Substitutions in a minibinder against a DUF503 protein

The target is a DUF503 domain-containing protein from Poribacteria bacterium.

Target sequence: MRIGICTLYLTISDSQSLKEKRQVLKSLKDQIRNKFNVSIAEVEGQNHRRQAKLGIACIDNDTQNANRVLSKVVSFVEQFRLAEMVNYEIEII

Starting minibinder: SEEIEELKEAIEALKNFLRRVLRNAVENGVSGEKARELLRKIKEGGDLDEIIEEVRPYIDEDDYEDLRRIKRLIDRAEERVRELEEEEEEEEEQ

A model of the two together, with the target as the first chain:
């Protein structure tokens, strides 16, 4: 049993308000949750209209599969047009 | 054993992750003395199930479901620790 934790550092460049940012993040979270077997939540950035930090957690049978799943999530976010990923971190425990 | 210790370390990382999510939810959705109370409970390592339920009236259903999904991951990992510990005790008795 291995636990993967991924942190995504995002900007939402077209957001004019905290409400617009939350709508973009909700859409992204819903799409990730529907496509991957992971848990996802916002962990920081609540007071900034254009910045967000998302945390992703999963459990998998081995390190390679956990890393593969999280790497696919990162690739999906790179293609998501309403937000720009400026950095990410993956840790498998 | 090394496997048990590694999994316990992972559980603490998951708990810290959930505490970060809870803190963010409180900071975004709760105000005044209630917010200060909840932040103190999170900092002091209070019961995560209780804190999630105390935050629930102040957050939307999607945020609440996110908190519960993370807590279920923690619960699954803790159950696995208990299973491994039971297996080691049985092996030592043989």
């Amino acid at each position: 049993m291995r636990i993967g934790i991924c942190t995504l550092y995002l900007t939402i460049s077209d957001s004019q308000s905290l409400k617009e940012k939350r709508q973009v993040l909700k859409s992204l979270k819903d799409q990730i949750r529907n496509k991957f077997n992971v848990s996802i939540a916002e962990v920081e950035g609540q007071n900034h209209r254009r910045q967000a930090k998302l945390g992703i957690a999963c459990i998998d049978n081995d390190t390679q599969n956990a890393n593969r799943v999280l790497s696919k999530v990162v690739s999906f976010v790179e293609q998501f047009r309403l937000a720009e990923m400026v950095n990410y971190e993956i840790e498998i425990i | 054993s090394e496997e048990i210790e590694e999994l316990k370390e992972a559980i603490e990382a998951l708990k810290n992750f959930l505490r970060r999510v809870l803190r963010n939810a409180v900071e975004n959705g709760v105000s005044g003395e209630k917010a200060r109370e909840l932040l103190r409970k999170i900092k002091e390592g209070g019961d995560l199930d209780e804190i999630i339920e105390e935050v629930r009236p102040y957050i939307d259903e999607d945020d609440y479901e996110d908190l519960r999904r993370i807590k279920r991951l923690i619960d699954r990992a803790e159950e696995r620790v208990r299973e491994l510990e039971e297996e080691e005790e049985e092996e030592e008795e043989q």

All structures and outcomes here come from computational prediction, and none has been checked by experiment.

Round 1. D66->A is predicted to diminish binding sharply. On the binder's fourth helix, D66 rests against target R33 and forms a salt bridge with it. Alanine offers neither charge nor reach, which may explain why the model can no longer place the binder reliably. The starting sequence remains the working design.

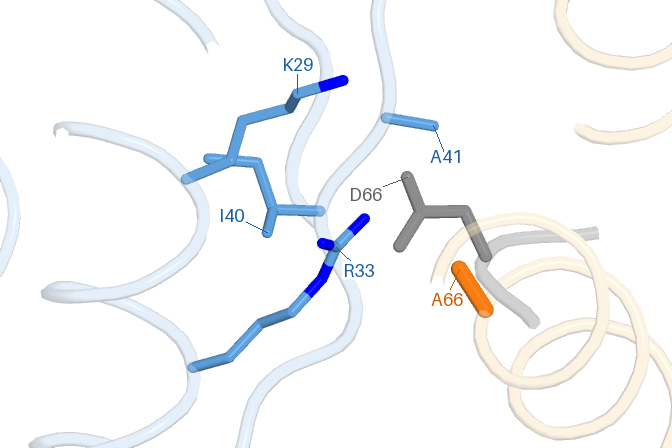
D66->A near target K29 and R33, with the old side chain in gray, the new one in orange and target residues in blue. Here and below, any dashes link polar atoms that lie close in one sampled model; only those that persist from model to model count as bonds in the text.

Round 2. With V21->R, computed binding goes down steeply. V21, on the binder's first helix, sits against A41 in a target strand. The variant has no dependable pose, and a long, charged arginine probably fits poorly in this small nonpolar spot. Valine stays.

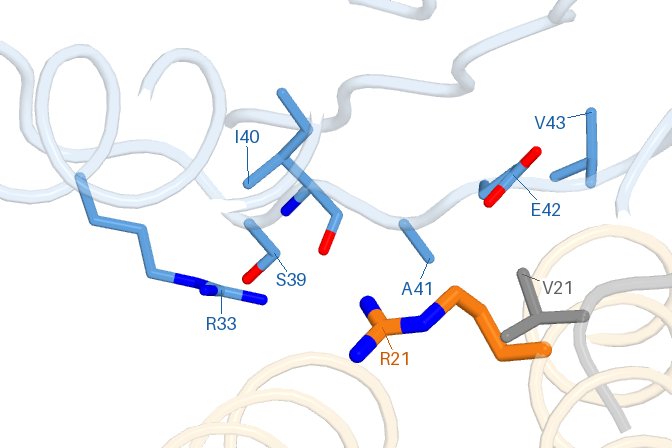
V21->R with target S39, I40, A41 and E42.

Round 3. N24->I ranks far lower. First-helix N24 hydrogen-bonds to the backbone of target E42 and lies against E42 and V43. Isoleucine cannot make that bond and branches close to the helix backbone. Either could contribute to the now uncertain placement, and N24 is kept.

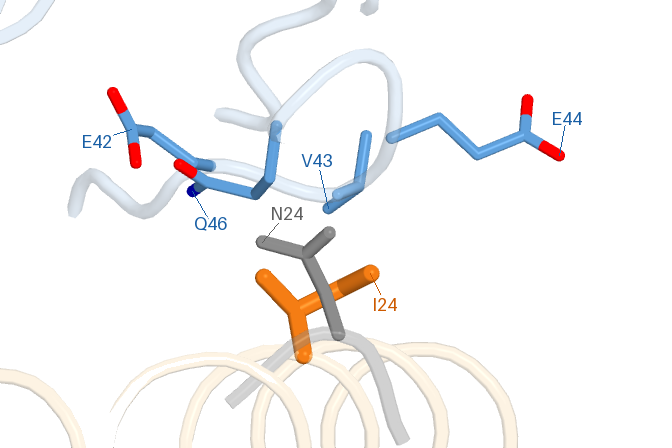
N24->I beside target E42, V43 and E44.

Round 4. Under L14->F and L73->F together, the modelled interface deteriorates badly. First-helix L14 meets target I3, and fourth-helix L73 meets target I59. Both sites stay hydrophobic, yet no convincing complex forms. The rings may be too bulky, though neither can be blamed individually. Both are dropped.

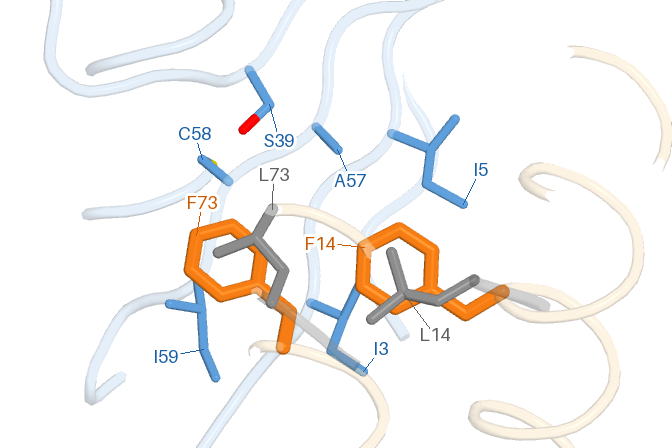
L14->F and L73->F with target I3, I5, A57 and I59.

Round 5. After R69->V, the binder is much less likely to bind, by the model. Fourth-helix R69 only grazes target S39, so its contacts do not explain why the pose becomes unreliable. Valine's weaker preference for helices is one possibility. Arginine is retained.

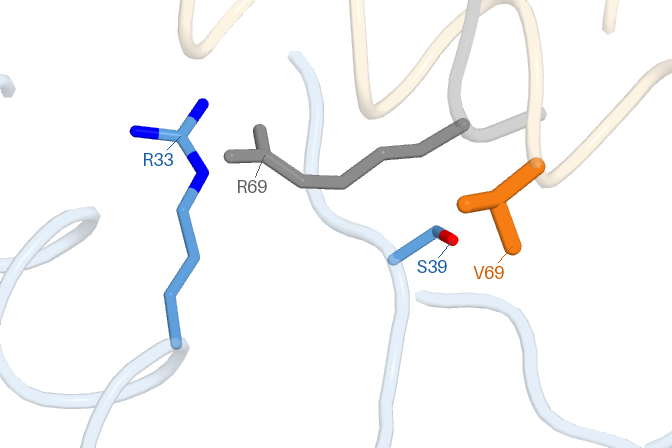
R69->V near target R33 and S39.

Round 6. The pair E6->D and D66->N ranks far lower. First-helix E6 forms a salt bridge with target R2, as D66 does with target R33. One substitution shortens an acid, the other neutralizes one, and the model finds no secure placement. Losing the charge at 66 would fit round 1, but the effects cannot be separated. Neither is kept.

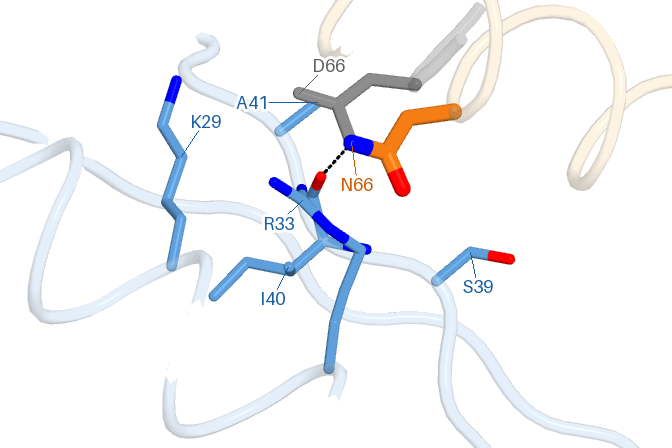
D66->N with target K29, R33 and S39.

Round 7. Computed binding goes down with D62->Q. Fourth-helix D62 lies near the like-charged target D30, while glutamine leans against target R33. Removing an apparent repulsion brings no benefit, perhaps because an acid suits the surrounding K26, K29 and R33 of the target helix. D62 stays.

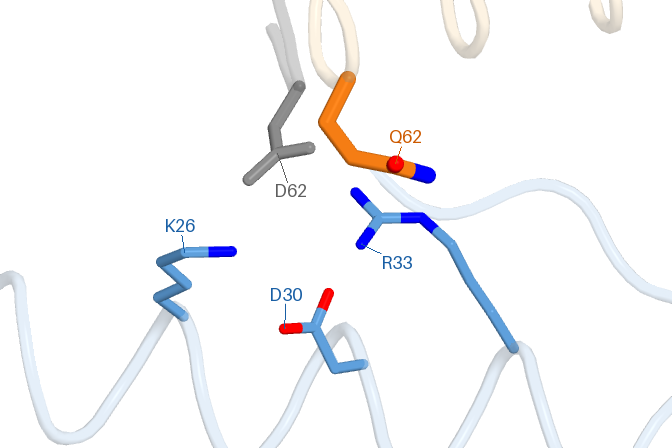
D62->Q beside target K26, D30 and R33.

Round 8. Together, E6->R and L73->K are predicted to boost binding. R6 gives up the salt bridge to target R2 and lies against that residue despite their shared charge. Where L73 meets target I59, K73 reaches across S39, A57, C58 and I59 and hydrogen-bonds to S39. Lysine's hydrocarbon stem and polar tip plausibly suit this mixed surface, but the gain belongs to the pair. Both enter the working design.

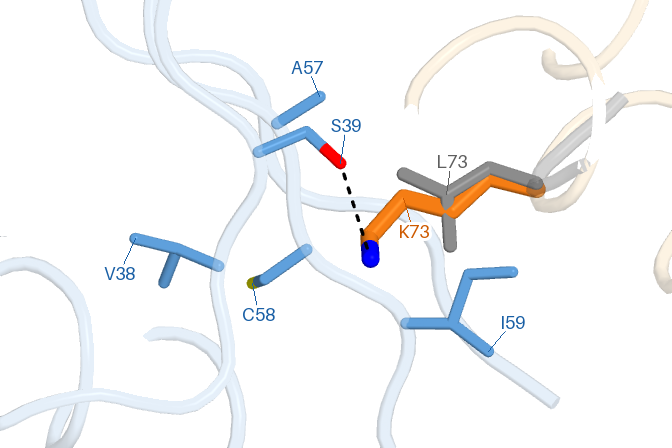
L73->K with target S39, A57, C58 and I59.

Round 9. The modelled interface deteriorates severely with N24->E and I70->V. In the working design, N24 still hydrogen-bonds to the target's E42 backbone, and fourth-helix I70 brushes target S39 and A41. Glutamate loses the amide donor and adds negative charge near target E42 and E44, while valine trims the side chain at 70. Either might account for the unresolved pose, and both are discarded.

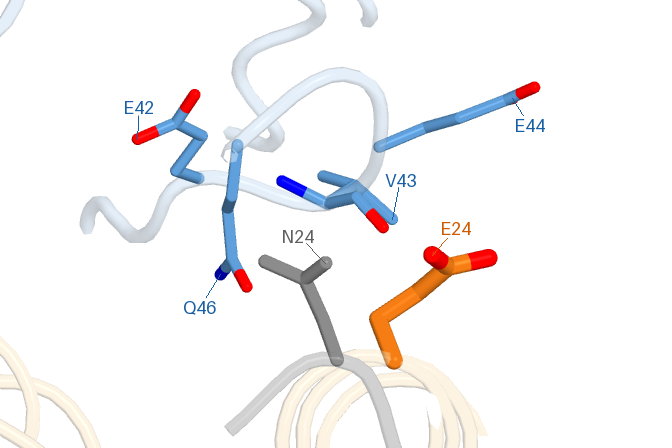
N24->E near target E42, V43, E44 and Q46.

Round 10. R80->A ranks lower. Fourth-helix R80 rests on target M1, whereas alanine makes no lasting contact with the target. Binder R6 also loses its packing against target R2, suggesting that the long side chain helps seat this end of the interface. R80 remains.

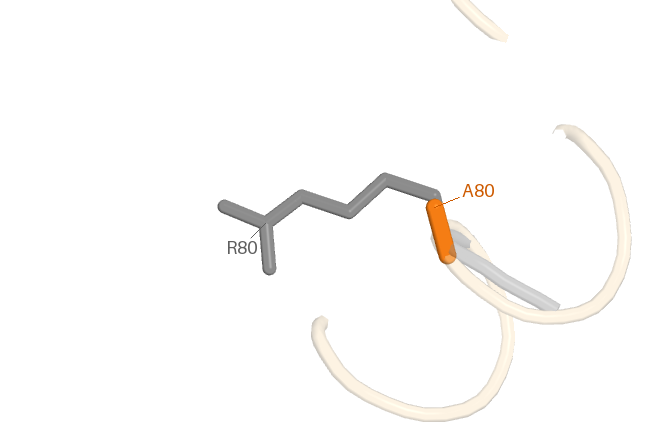
R80->A, with the old binder laid onto the new pose and no target residue close enough to draw.

Round 11. E9->M with I11->W is predicted to diminish binding greatly. These first-helix residues make only glancing contacts, E9 with target I93 and I11 with target I3. The variant cannot be placed with confidence. A bulky tryptophan could disturb the binder's own packing, but the substitutions are not tested separately. Neither carries forward.

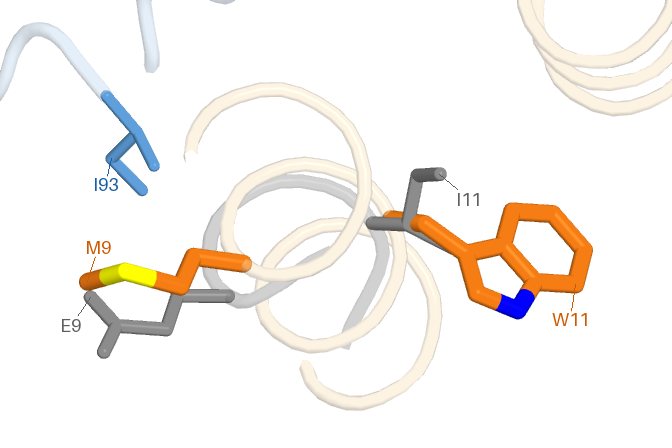
E9->M and I11->W with target I93.

Round 12. D63->N leaves computed binding about level. The fourth-helix salt bridge to target K29 becomes a hydrogen bond, so a neutral polar partner seems sufficient. Elsewhere, binder A13 picks up target I3 and binder N28 gains a backbone hydrogen bond with target N47. Meanwhile, binder A10 leaves target I3 and I93, and binder N24 leaves target Q46. The working design keeps D63.

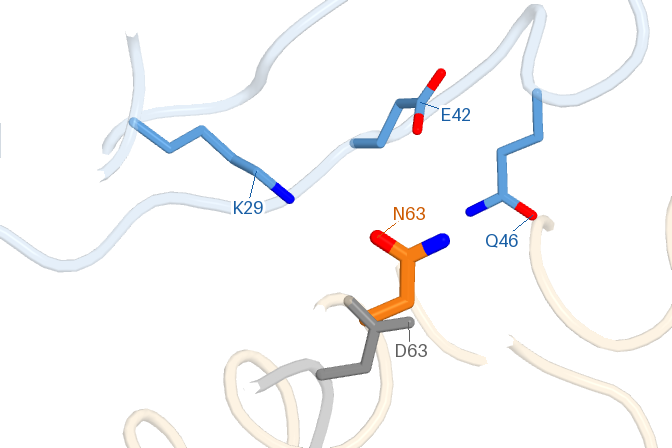
D63->N with target K29, E42 and Q46.

Round 13. With A10->G, the modelled interface improves substantially. First-helix A10 presses against target I3 and I93, which glycine only skims, and binder L14 now reaches target I5. Although glycine usually destabilizes a helix, removing the methyl group may let this one settle more snugly onto the target's strands. G10 joins the working design.

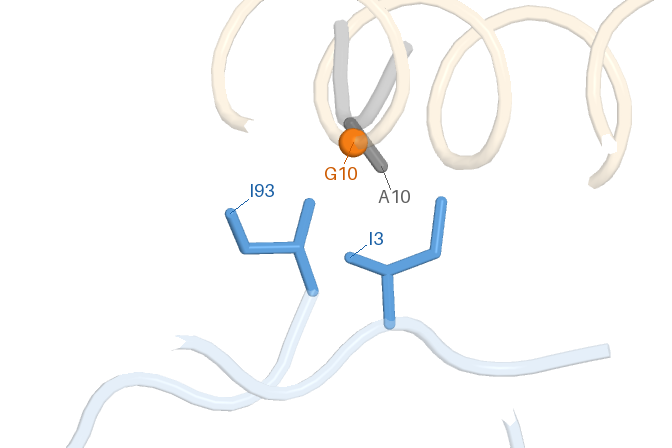
A10->G beside target I3 and I93.

Round 14. R76->E makes the binder far less likely to bind, by the model. Fourth-helix R76 has light contact with target M1 and I59, and glutamate holds no consistent contact. Binder L14 also loses target I5, while binder K73 loses target A57 and its hydrogen bond to S39. The charge reversal may shift the binder or draw K73 away from the target. R76 is kept.

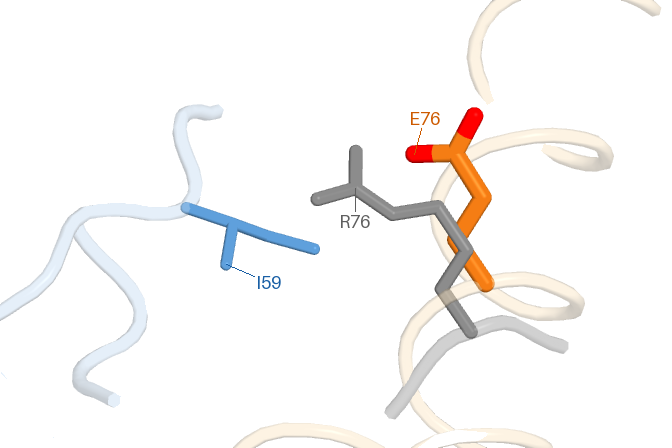
R76->E near target I59.

Round 15. Computed binding goes up with E9->R. Both side chains merely brush target I93, so the local contacts offer little explanation. Farther along the first helix, binder N24 gains packing against target E42, possibly reflecting a small adjustment of the pose. R9 is carried forward.

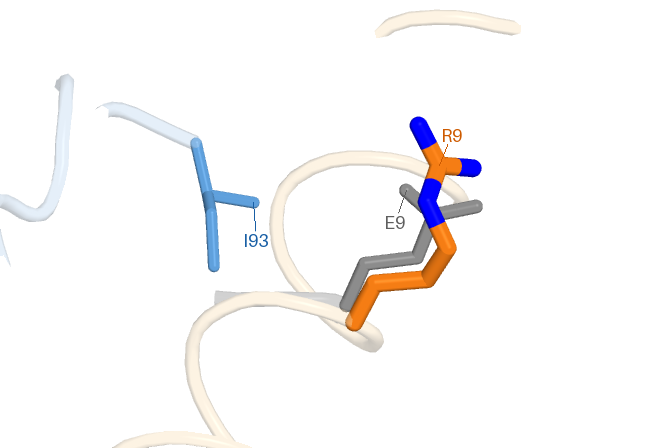
E9->R beside target I93.

Round 16. R23->Y ranks about the same. First-helix R23 lies against target E44 and forms a salt bridge with it. Tyrosine preserves the packing without the charge pair, which suggests that the salt bridge is dispensable here. The working design retains R23.

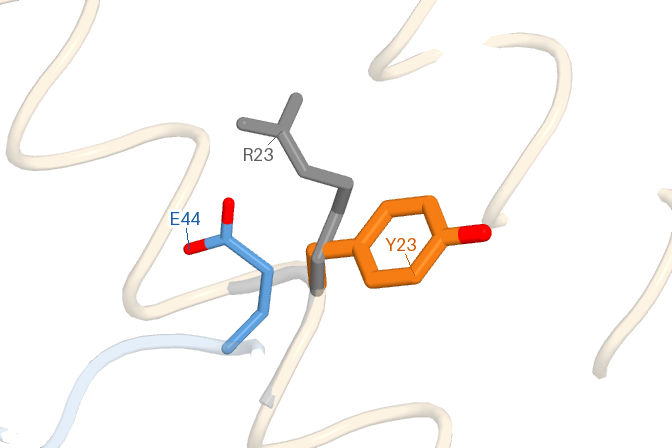
R23->Y beside target E44.

The best design is the one from round 15, carrying E6->R, E9->R, A10->G and L73->K. It ranks far higher than the start, and its interface is predicted with confidence.

Final sequence: SEEIERLKRGIEALKNFLRRVLRNAVENGVSGEKARELLRKIKEGGDLDEIIEEVRPYIDEDDYEDLRRIKRKIDRAEERVRELEEEEEEEEEQ

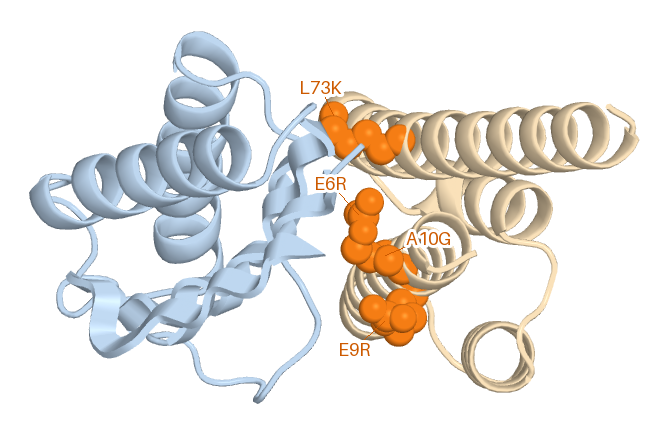
The whole final complex, with the target in pale blue, the binder in pale orange and the side chains that differ from the start as orange spheres.

Against this target, the predictions favor a first helix that fits closely over the strands. Binder L14 covers target I3 and I5, the untested F17 covers target V43, G55, I56 and A57, and V21 meets target A41. This face appears to need modestly sized hydrophobic residues around F17, with glycine preferred to alanine at binder position 10. Asparagine is the best residue tried at 24, although in the final model it packs against target E42, V43 and E44 without its earlier hydrogen bond. Arginine is favored at 9, and either arginine or tyrosine serves at 23.

On the fourth helix, the predictions favor acids facing the target's basic helix: binder D62 pairs with K26, and D66 with K29 and R33. Position 63 also accepts asparagine. Beyond these, long basic side chains are preferred, including K73 over target S39 and A57 through I59 (a gain seen only alongside binder R6), and arginines at 69, 76 and 80.

The substitutions to avoid, by the model, are those that neutralize binder D62 or D66, put arginine at 21 or isoleucine at 24, shorten R69 or R80, or reverse the charge at 76. Larger aromatics at 11, 14 and 73 are also suspect, though each is tried only as part of a pair.